Reshaping an antibody Fv against a phage transcriptional regulator

A tyrosine stands on a helix of our target, a phage transcriptional regulator from Arsenophonus, offering an aromatic ring and a hydroxyl group. Around it lie a leucine, an arginine and a phenylalanine. What should an antibody Fv set against such a surface?

Target sequence: MKSIDKDTPQFTLPSMIPTDIAITLSGKSKALFYYAKRFDPHFPQGVLMQHNGRSRVMYPTAEICQYFKVEA

Starting design: VH: EVQLVESGGGLVQPGGSLRLSCAASGFSISSYGMHWVRQAPGKGLEWVAATSKILDIITYADSVKGRFTISADTSKNTAYLQMNSLRAEDTAVYYCARNDYDLPHALDYWGQGTLVTVSS VL: DIQMTQSPSSLSASVGDRVTITCRASQSIDSYLAWYQQKPGKAPKLLIYSATSLQSGVPSRFSGSRSGTDFTLTISSLQPEDFATYYCQQSYILITFGQGTKVEIK

The predicted pose of the binder on its target:
Amino acid sequence: MKSIDKDTPQFTLPSMIPTDIAITLSGKSKALFYYAKRFDPHFPQGVLMQHNGRSRVMYPTAEICQYFKVEA
Amino acid sequence: EVQLVESGGGLVQPGGSLRLSCAASGFSISSYGMHWVRQAPGKGLEWVAATSKILDIITYADSVKGRFTISADTSKNTAYLQMNSLRAEDTAVYYCARNDYDLPHALDYWGQGTLVTVSS
Amino acid sequence: DIQMTQSPSSLSASVGDRVTITCRASQSIDSYLAWYQQKPGKAPKLLIYSATSLQSGVPSRFSGSRSGTDFTLTISSLQPEDFATYYCQQSYILITFGQGTKVEIK
């Protein structure tokens, strides 16, 4: 994303992101991310999807940003 | 040395209120999940509520939702359970316990408990 | 809605016996299971976390194992101080405890 156009805002993340990207976006440790998933019924629902030729759990980018109060 | 000390239990009539305190020492409650677990006389353990300051999480068991409020004051290193609209079935020993985020949700340290009796 | 079913509800055994307590989850909980010991009038004490990991300071006669959704606490040689009630606990979604298993010394 950063190398495509230096004037392009950082708001070009995909609408669905895999777990490792969701953890990075959240600004929390892996342990804290999973603690939230297990202890908060309002935690964003992951969906099993095909991504880069593999089945992966994917999260809506907007929901992750809203939940963790971060910008996409 | 990790310690948790509950206080605030006592005898209360149905419909009444109590506030329980859990004073922590040997660790900062801002760095751990804080939980309340209760045990009715002669019965098993029942999880009641959890709070995490880092994650801004507050979660309740269905049996207490809308009546109980968990909170934490990091400046006093103390967790609280405000219990309103108490019922006879809330009679129990109430324990506070902590949860290390790096351990899969095990409650590694518990307080001694405080007895709440709800009776006419 | 994860239910944890413990068995047996109680047992009697002699000092030196091998004791086995089981706990079944109503769905997969991965290894998010803990075992606690509770003596009369005392708070529960963590024995096992992550299904098989022994908590610091717990005697090595205690061990945990997992087969799918079936979890087992084993006491290899029962001691007089092991008279207690034992609880399993899942933490995959919130926290649910089993009903408890009371171990009585003959």

Every structure and outcome here is computed rather than measured, with effects judged by comparing the scores of predicted interfaces. Numbering is sequential along each chain. Binder residues are marked VH or VL, and unmarked residues belong to the target.

VH His105, in CDR-H3, rests against Arg38. What happens with VH H105P?

Result: The candidate is about level with the starting design, which we keep. Proline lies against Tyr35 and Phe39 instead, so one contact may simply be traded for others of similar worth.

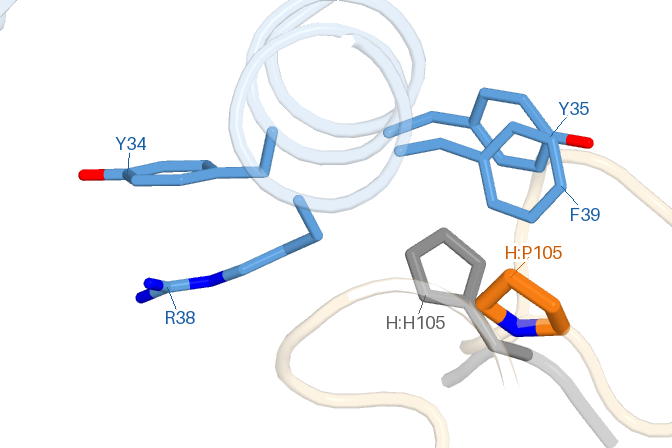
VH H105P, with the old side chain gray, the new one orange, and target Tyr34, Tyr35, Arg38 and Phe39 blue. Here and below, any dashes link polar atoms that lie close in one sampled model; the description keeps to bonds found in a majority of the models.

VH Leu55, in CDR-H2, nestles among Lys28, Leu32, Tyr35 and Ala36. How does VH L55T fare?

Result: It is a far poorer predicted binder, with no reliable placement on the target. Threonine is probably too short and polar to fill this largely nonpolar patch.

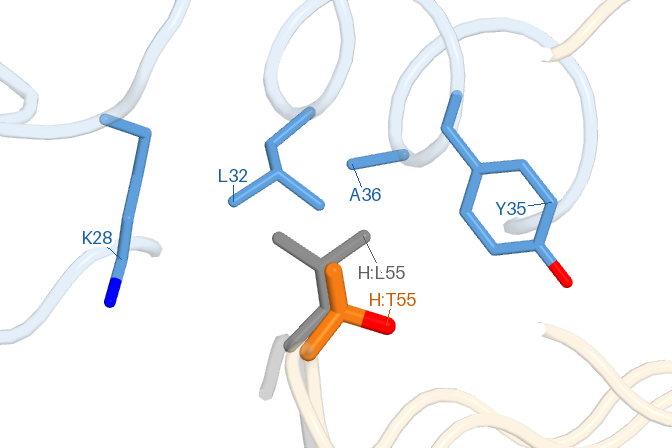
VH L55T beside target Lys28, Leu32, Tyr35 and Ala36.

VH His35, in CDR-H1, hydrogen-bonds to Tyr35 and touches Phe39. What would you expect of VH H35M?

Result: The calculation disfavors it. Methionine still meets Phe39, and VL Tyr92 gains contact with Arg38, but the hydrogen bond is gone, which likely accounts for the cost.

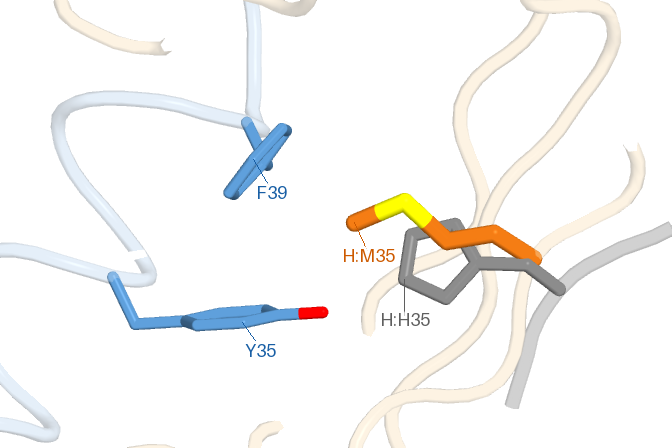
VH H35M beside target Tyr35 and Phe39.

Return to VH Leu55 and its neighbors Lys28, Leu32, Tyr35 and Ala36. What about VH L55R?

Result: This candidate is far inferior by the score, and its docking is uncertain. Arginine would bring positive charge near Lys28. Together with threonine, it suggests that the position needs a well-fitting hydrophobic side chain.

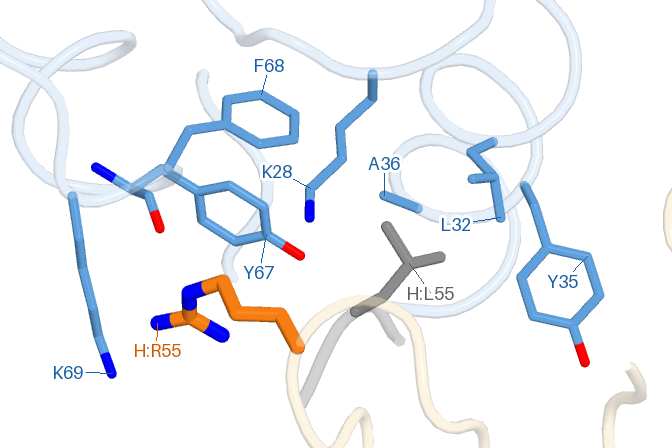
VH L55R laid onto the earlier design's pose, near target Lys28, Leu32, Tyr35 and Tyr67.

VH Ser52, in CDR-H2, only grazes Tyr35. What does VH S52R do?

Result: It is strongly disfavored by the calculation, and no convincing complex emerges. There may be too little room beside Tyr35 for a long, charged side chain.

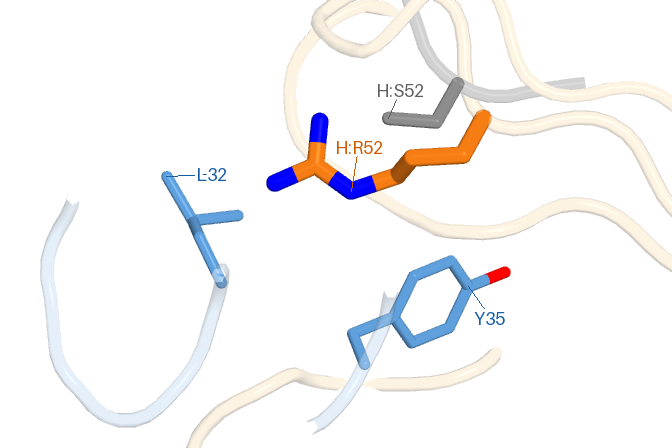
VH S52R beside target Leu32 and Tyr35.

VL Tyr92, in CDR-L3, makes marginal contact with Arg38. How does VL Y92G compare?

Result: We get a poorer predicted binder, despite a new salt bridge between VL Asp30 and Arg38. Glycine's contact is just as marginal, so the contacts do not explain the loss; a floppier loop is one possibility.

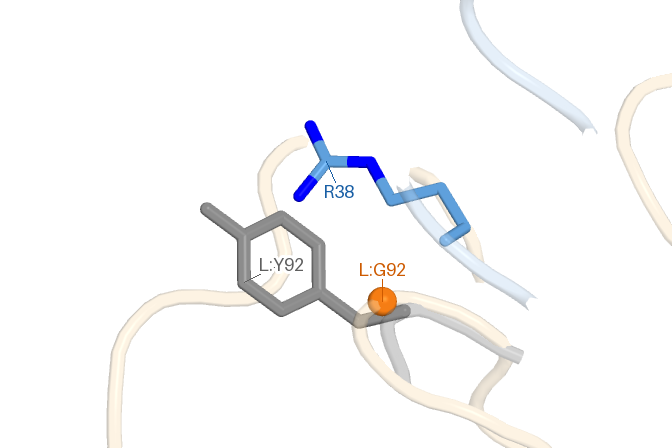
VL Y92G beside target Arg38.

VH Thr59, in CDR-H2, hydrogen-bonds to the backbone of Phe39 and leans on Pro41. What follows from VH T59M?

Result: By the score it is far inferior, and the model finds no dependable binding arrangement. Methionine lacks threonine's hydroxyl and is longer, so it may both forfeit the bond and crowd the target.

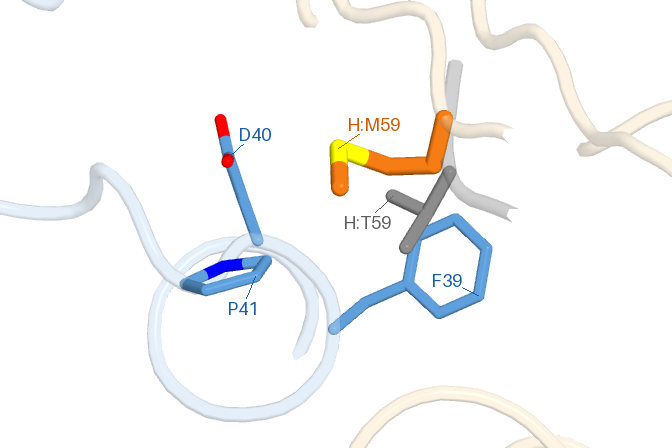
VH T59M beside target Phe39, Asp40 and Pro41.

VH Ile54, in CDR-H2, sits against Leu32. Where does VH I54V land?

Result: The score is essentially unchanged, and isoleucine stays. Valine still reaches Leu32, while VL Tyr92 gains packing and a backbone hydrogen bond with Arg38. A slightly smaller hydrophobic group seems sufficient here.

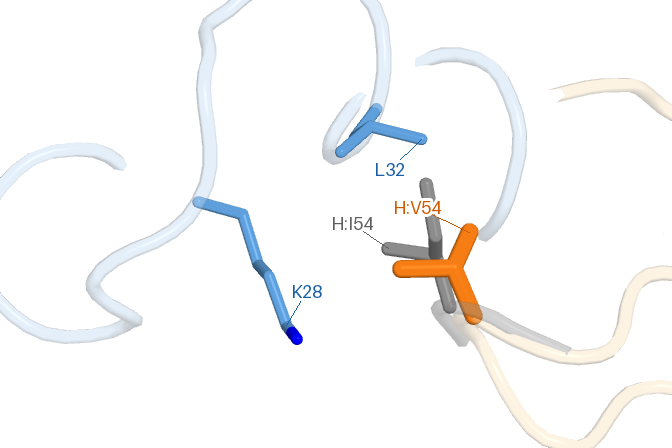
VH I54V beside target Lys28 and Leu32.

VH Tyr101, in CDR-H3, lies across Leu32 and Tyr35. What is your guess for VH Y101L?

Result: It is a much poorer predicted binder and cannot be placed with confidence. Hydrophobicity alone is apparently not enough, and the broad aromatic ring may be what fits.

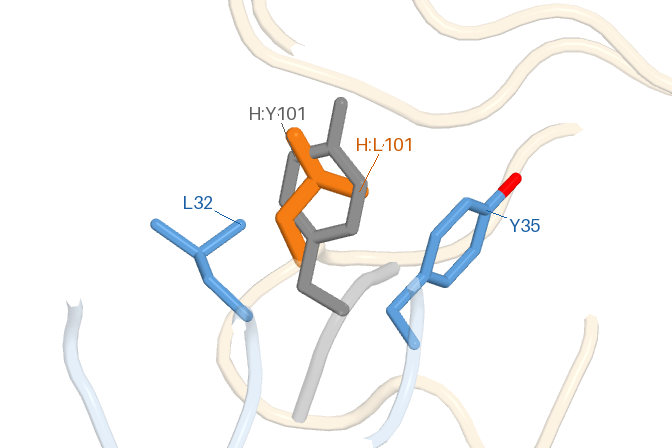
VH Y101L beside target Leu32 and Tyr35.

Consider again VH Ile54, the neighbor of Leu32. What happens with VH I54S?

Result: The calculation heavily disfavors it and leaves the pose unresolved. Since valine is tolerated, serine probably offers Leu32 too little nonpolar surface.

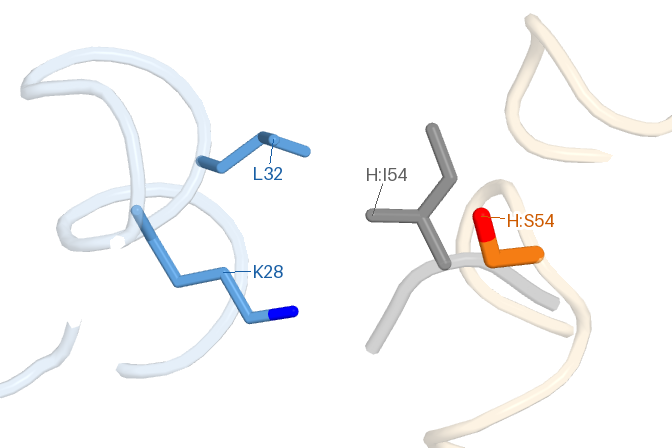
VH I54S laid onto the earlier design's pose, near target Lys28 and Leu32.

VL Ile93, in CDR-L3, scarcely reaches Arg38. How does VL I93N fare?

Result: It is superior by the score and becomes the best design so far. Asparagine also hardly meets Arg38, but the adjacent VL Tyr92 now settles against it. The benefit may be indirect, through loop shape, since that contact also appears in candidates that bring no gain.

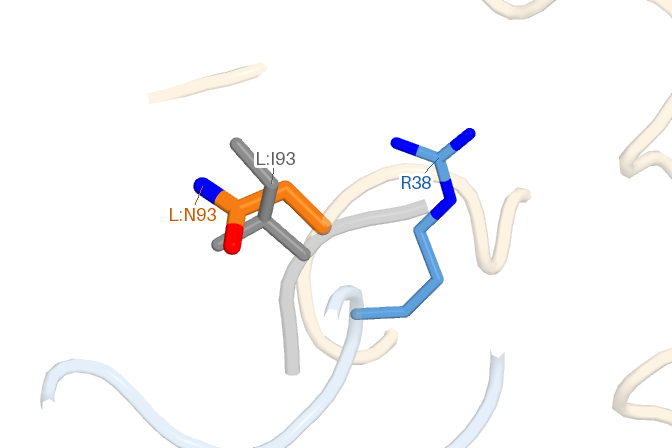
VL I93N beside target Arg38.

VL Leu94, in CDR-L3, shares a backbone-to-backbone hydrogen bond with Arg38 and presses on Phe39. What does VL L94M do?

Result: This is a poorer predicted binder than the best design so far. The backbone bond survives but the Phe39 contact disappears, suggesting that leucine fits the ring better than flexible methionine.

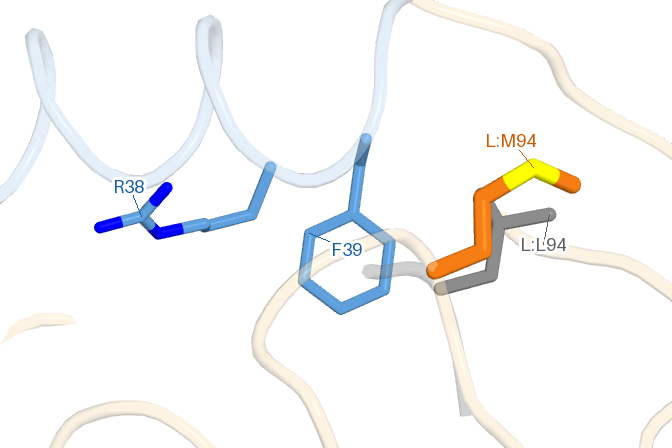
VL L94M beside target Arg38 and Phe39.

VL Tyr32, in CDR-L1, lies against Arg38. What would you expect of VL Y32K?

Result: It is far inferior by the score. Lysine puts a positive charge close to Arg38, so repulsion likely replaces a favorable pairing of ring and cation. Elsewhere, VH Ile57 reaches Phe39 and VL Ser91 makes a backbone hydrogen bond to Arg38, while VH His105 loses a contact with Tyr35 and VL Tyr92 leaves Arg38.

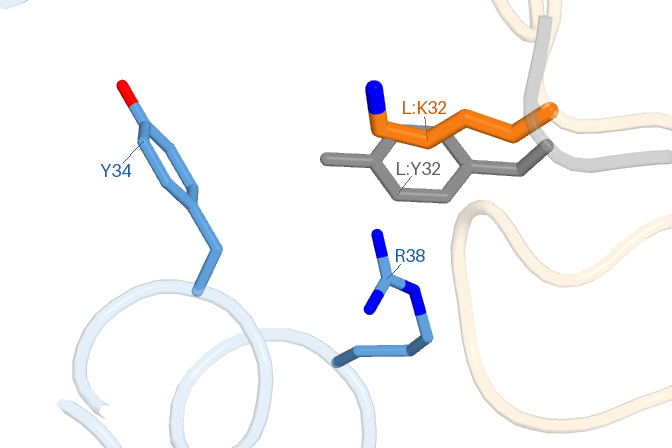
VL Y32K beside target Tyr34 and Arg38.

In the best design so far, VH His105 touches Tyr35, Arg38 and Phe39. What follows from VH H105S?

Result: The calculation favors it, and we carry it forward with VL I93N. Serine has no lasting target contact, and VL Tyr92 leaves Arg38, but the backbones of VH Pro104 and VL Ser91 now hydrogen-bond to that arginine. A small side chain may give Arg38 room to reach them. Proline, tried in the starting design, brings no such gain, perhaps because its ring still occupies the interface.

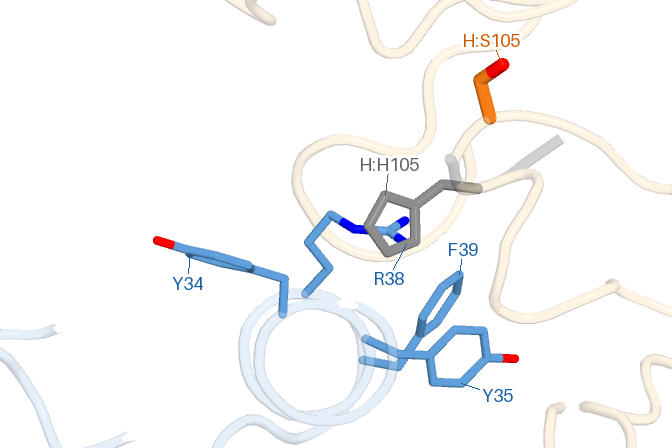
VH H105S beside target Tyr34, Tyr35, Arg38 and Phe39.

VL Leu94 still has its backbone bond with Arg38 and its contact with Phe39. How does VL L94I compare?

Result: It is disfavored by the calculation, although isoleucine keeps both interactions. VH Ile57 gains contact with Phe39 while VH Thr59 loses Pro41. The contacts give no clear cause, but branching nearer the backbone may shift the fit.

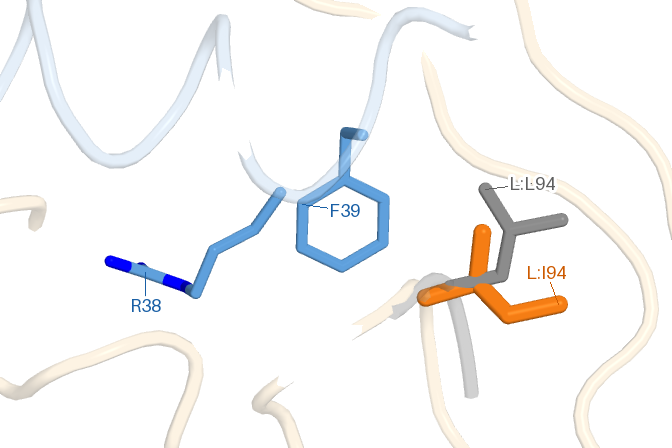
VL L94I beside target Arg38 and Phe39.

VH Asn99, in CDR-H3, now both touches Tyr35 and hydrogen-bonds to it. What is your guess for VH N99L?

Result: It is a better predicted binder and becomes the best design so far. Leucine gives up the hydrogen bond but spans Tyr35 and Phe39. VH Ser52 and VH Ile57 also close in on Tyr35, and VH Thr59 on Phe39. Snugger packing around the rings plausibly outweighs the lost bond.

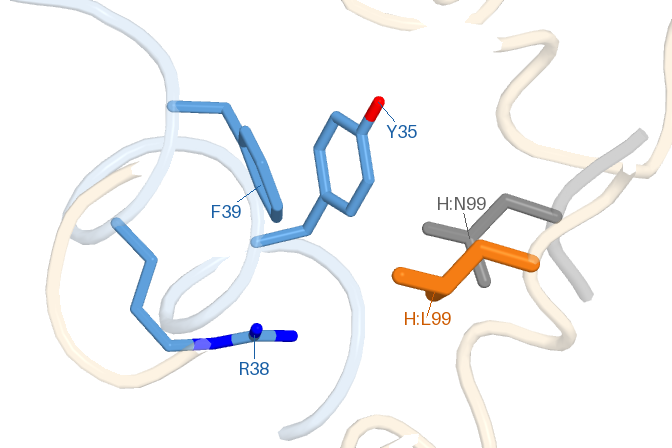
VH N99L beside target Tyr35, Arg38 and Phe39.

VH Asp102, in CDR-H3, just brushes Ala31. Where does VH D102L land?

Result: The calculation has no clear preference, so aspartate stays. Leucine is no more engaged with Ala31, suggesting that this position lies too near the rim to matter much.

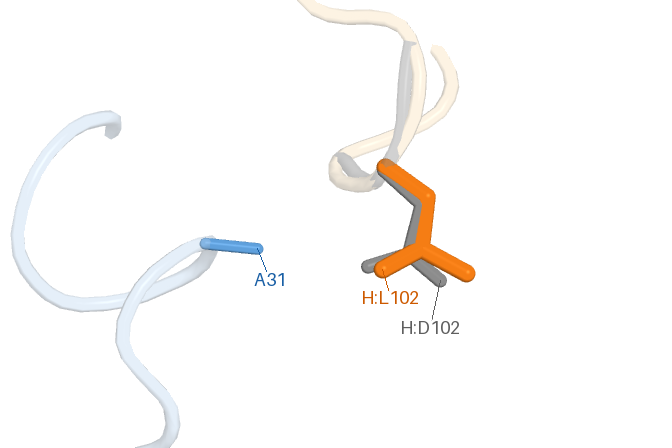
VH D102L beside target Ala31.

The best design overall combines VL I93N, VH H105S and VH N99L. It is a far better predicted binder than the start, and its interface is modelled with confidence.

Final design: VH: EVQLVESGGGLVQPGGSLRLSCAASGFSISSYGMHWVRQAPGKGLEWVAATSKILDIITYADSVKGRFTISADTSKNTAYLQMNSLRAEDTAVYYCARLDYDLPSALDYWGQGTLVTVSS VL: DIQMTQSPSSLSASVGDRVTITCRASQSIDSYLAWYQQKPGKAPKLLIYSATSLQSGVPSRFSGSRSGTDFTLTISSLQPEDFATYYCQQSYNLITFGQGTKVEIK

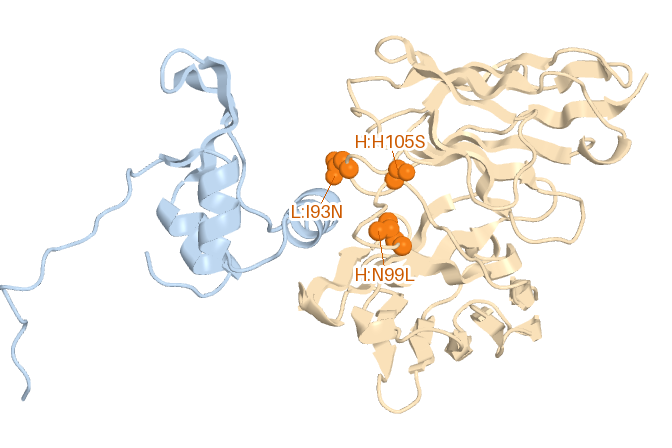
The whole final complex, with the target pale blue, the binder pale orange and the side chains changed from the start as orange spheres.

So what does this target want? The predictions favor a close, largely hydrophobic enclosure for Tyr35 and Phe39, built from leucines at VH 99 and VL 94 and the aromatic VH Tyr101, with the untested VL Ile95 alongside. Near Leu32 they favor leucine at VH 55 and isoleucine or valine at VH 54. They also favor keeping the hydrogen bonds from VH His35 to Tyr35 and from VH Thr59 to the Phe39 backbone.

Arg38 appears best served by the ring of VL Tyr32 and by backbone bonds from VH Pro104, VL Ser91 and VL Leu94, with a small serine at VH 105 and asparagine at VL 93. The predictions argue against positive charge beside Arg38, a long charged side chain at VH 52, polar replacements at VH 54 and VH 55, glycine at VL 92, and even modest changes of shape at VL 94.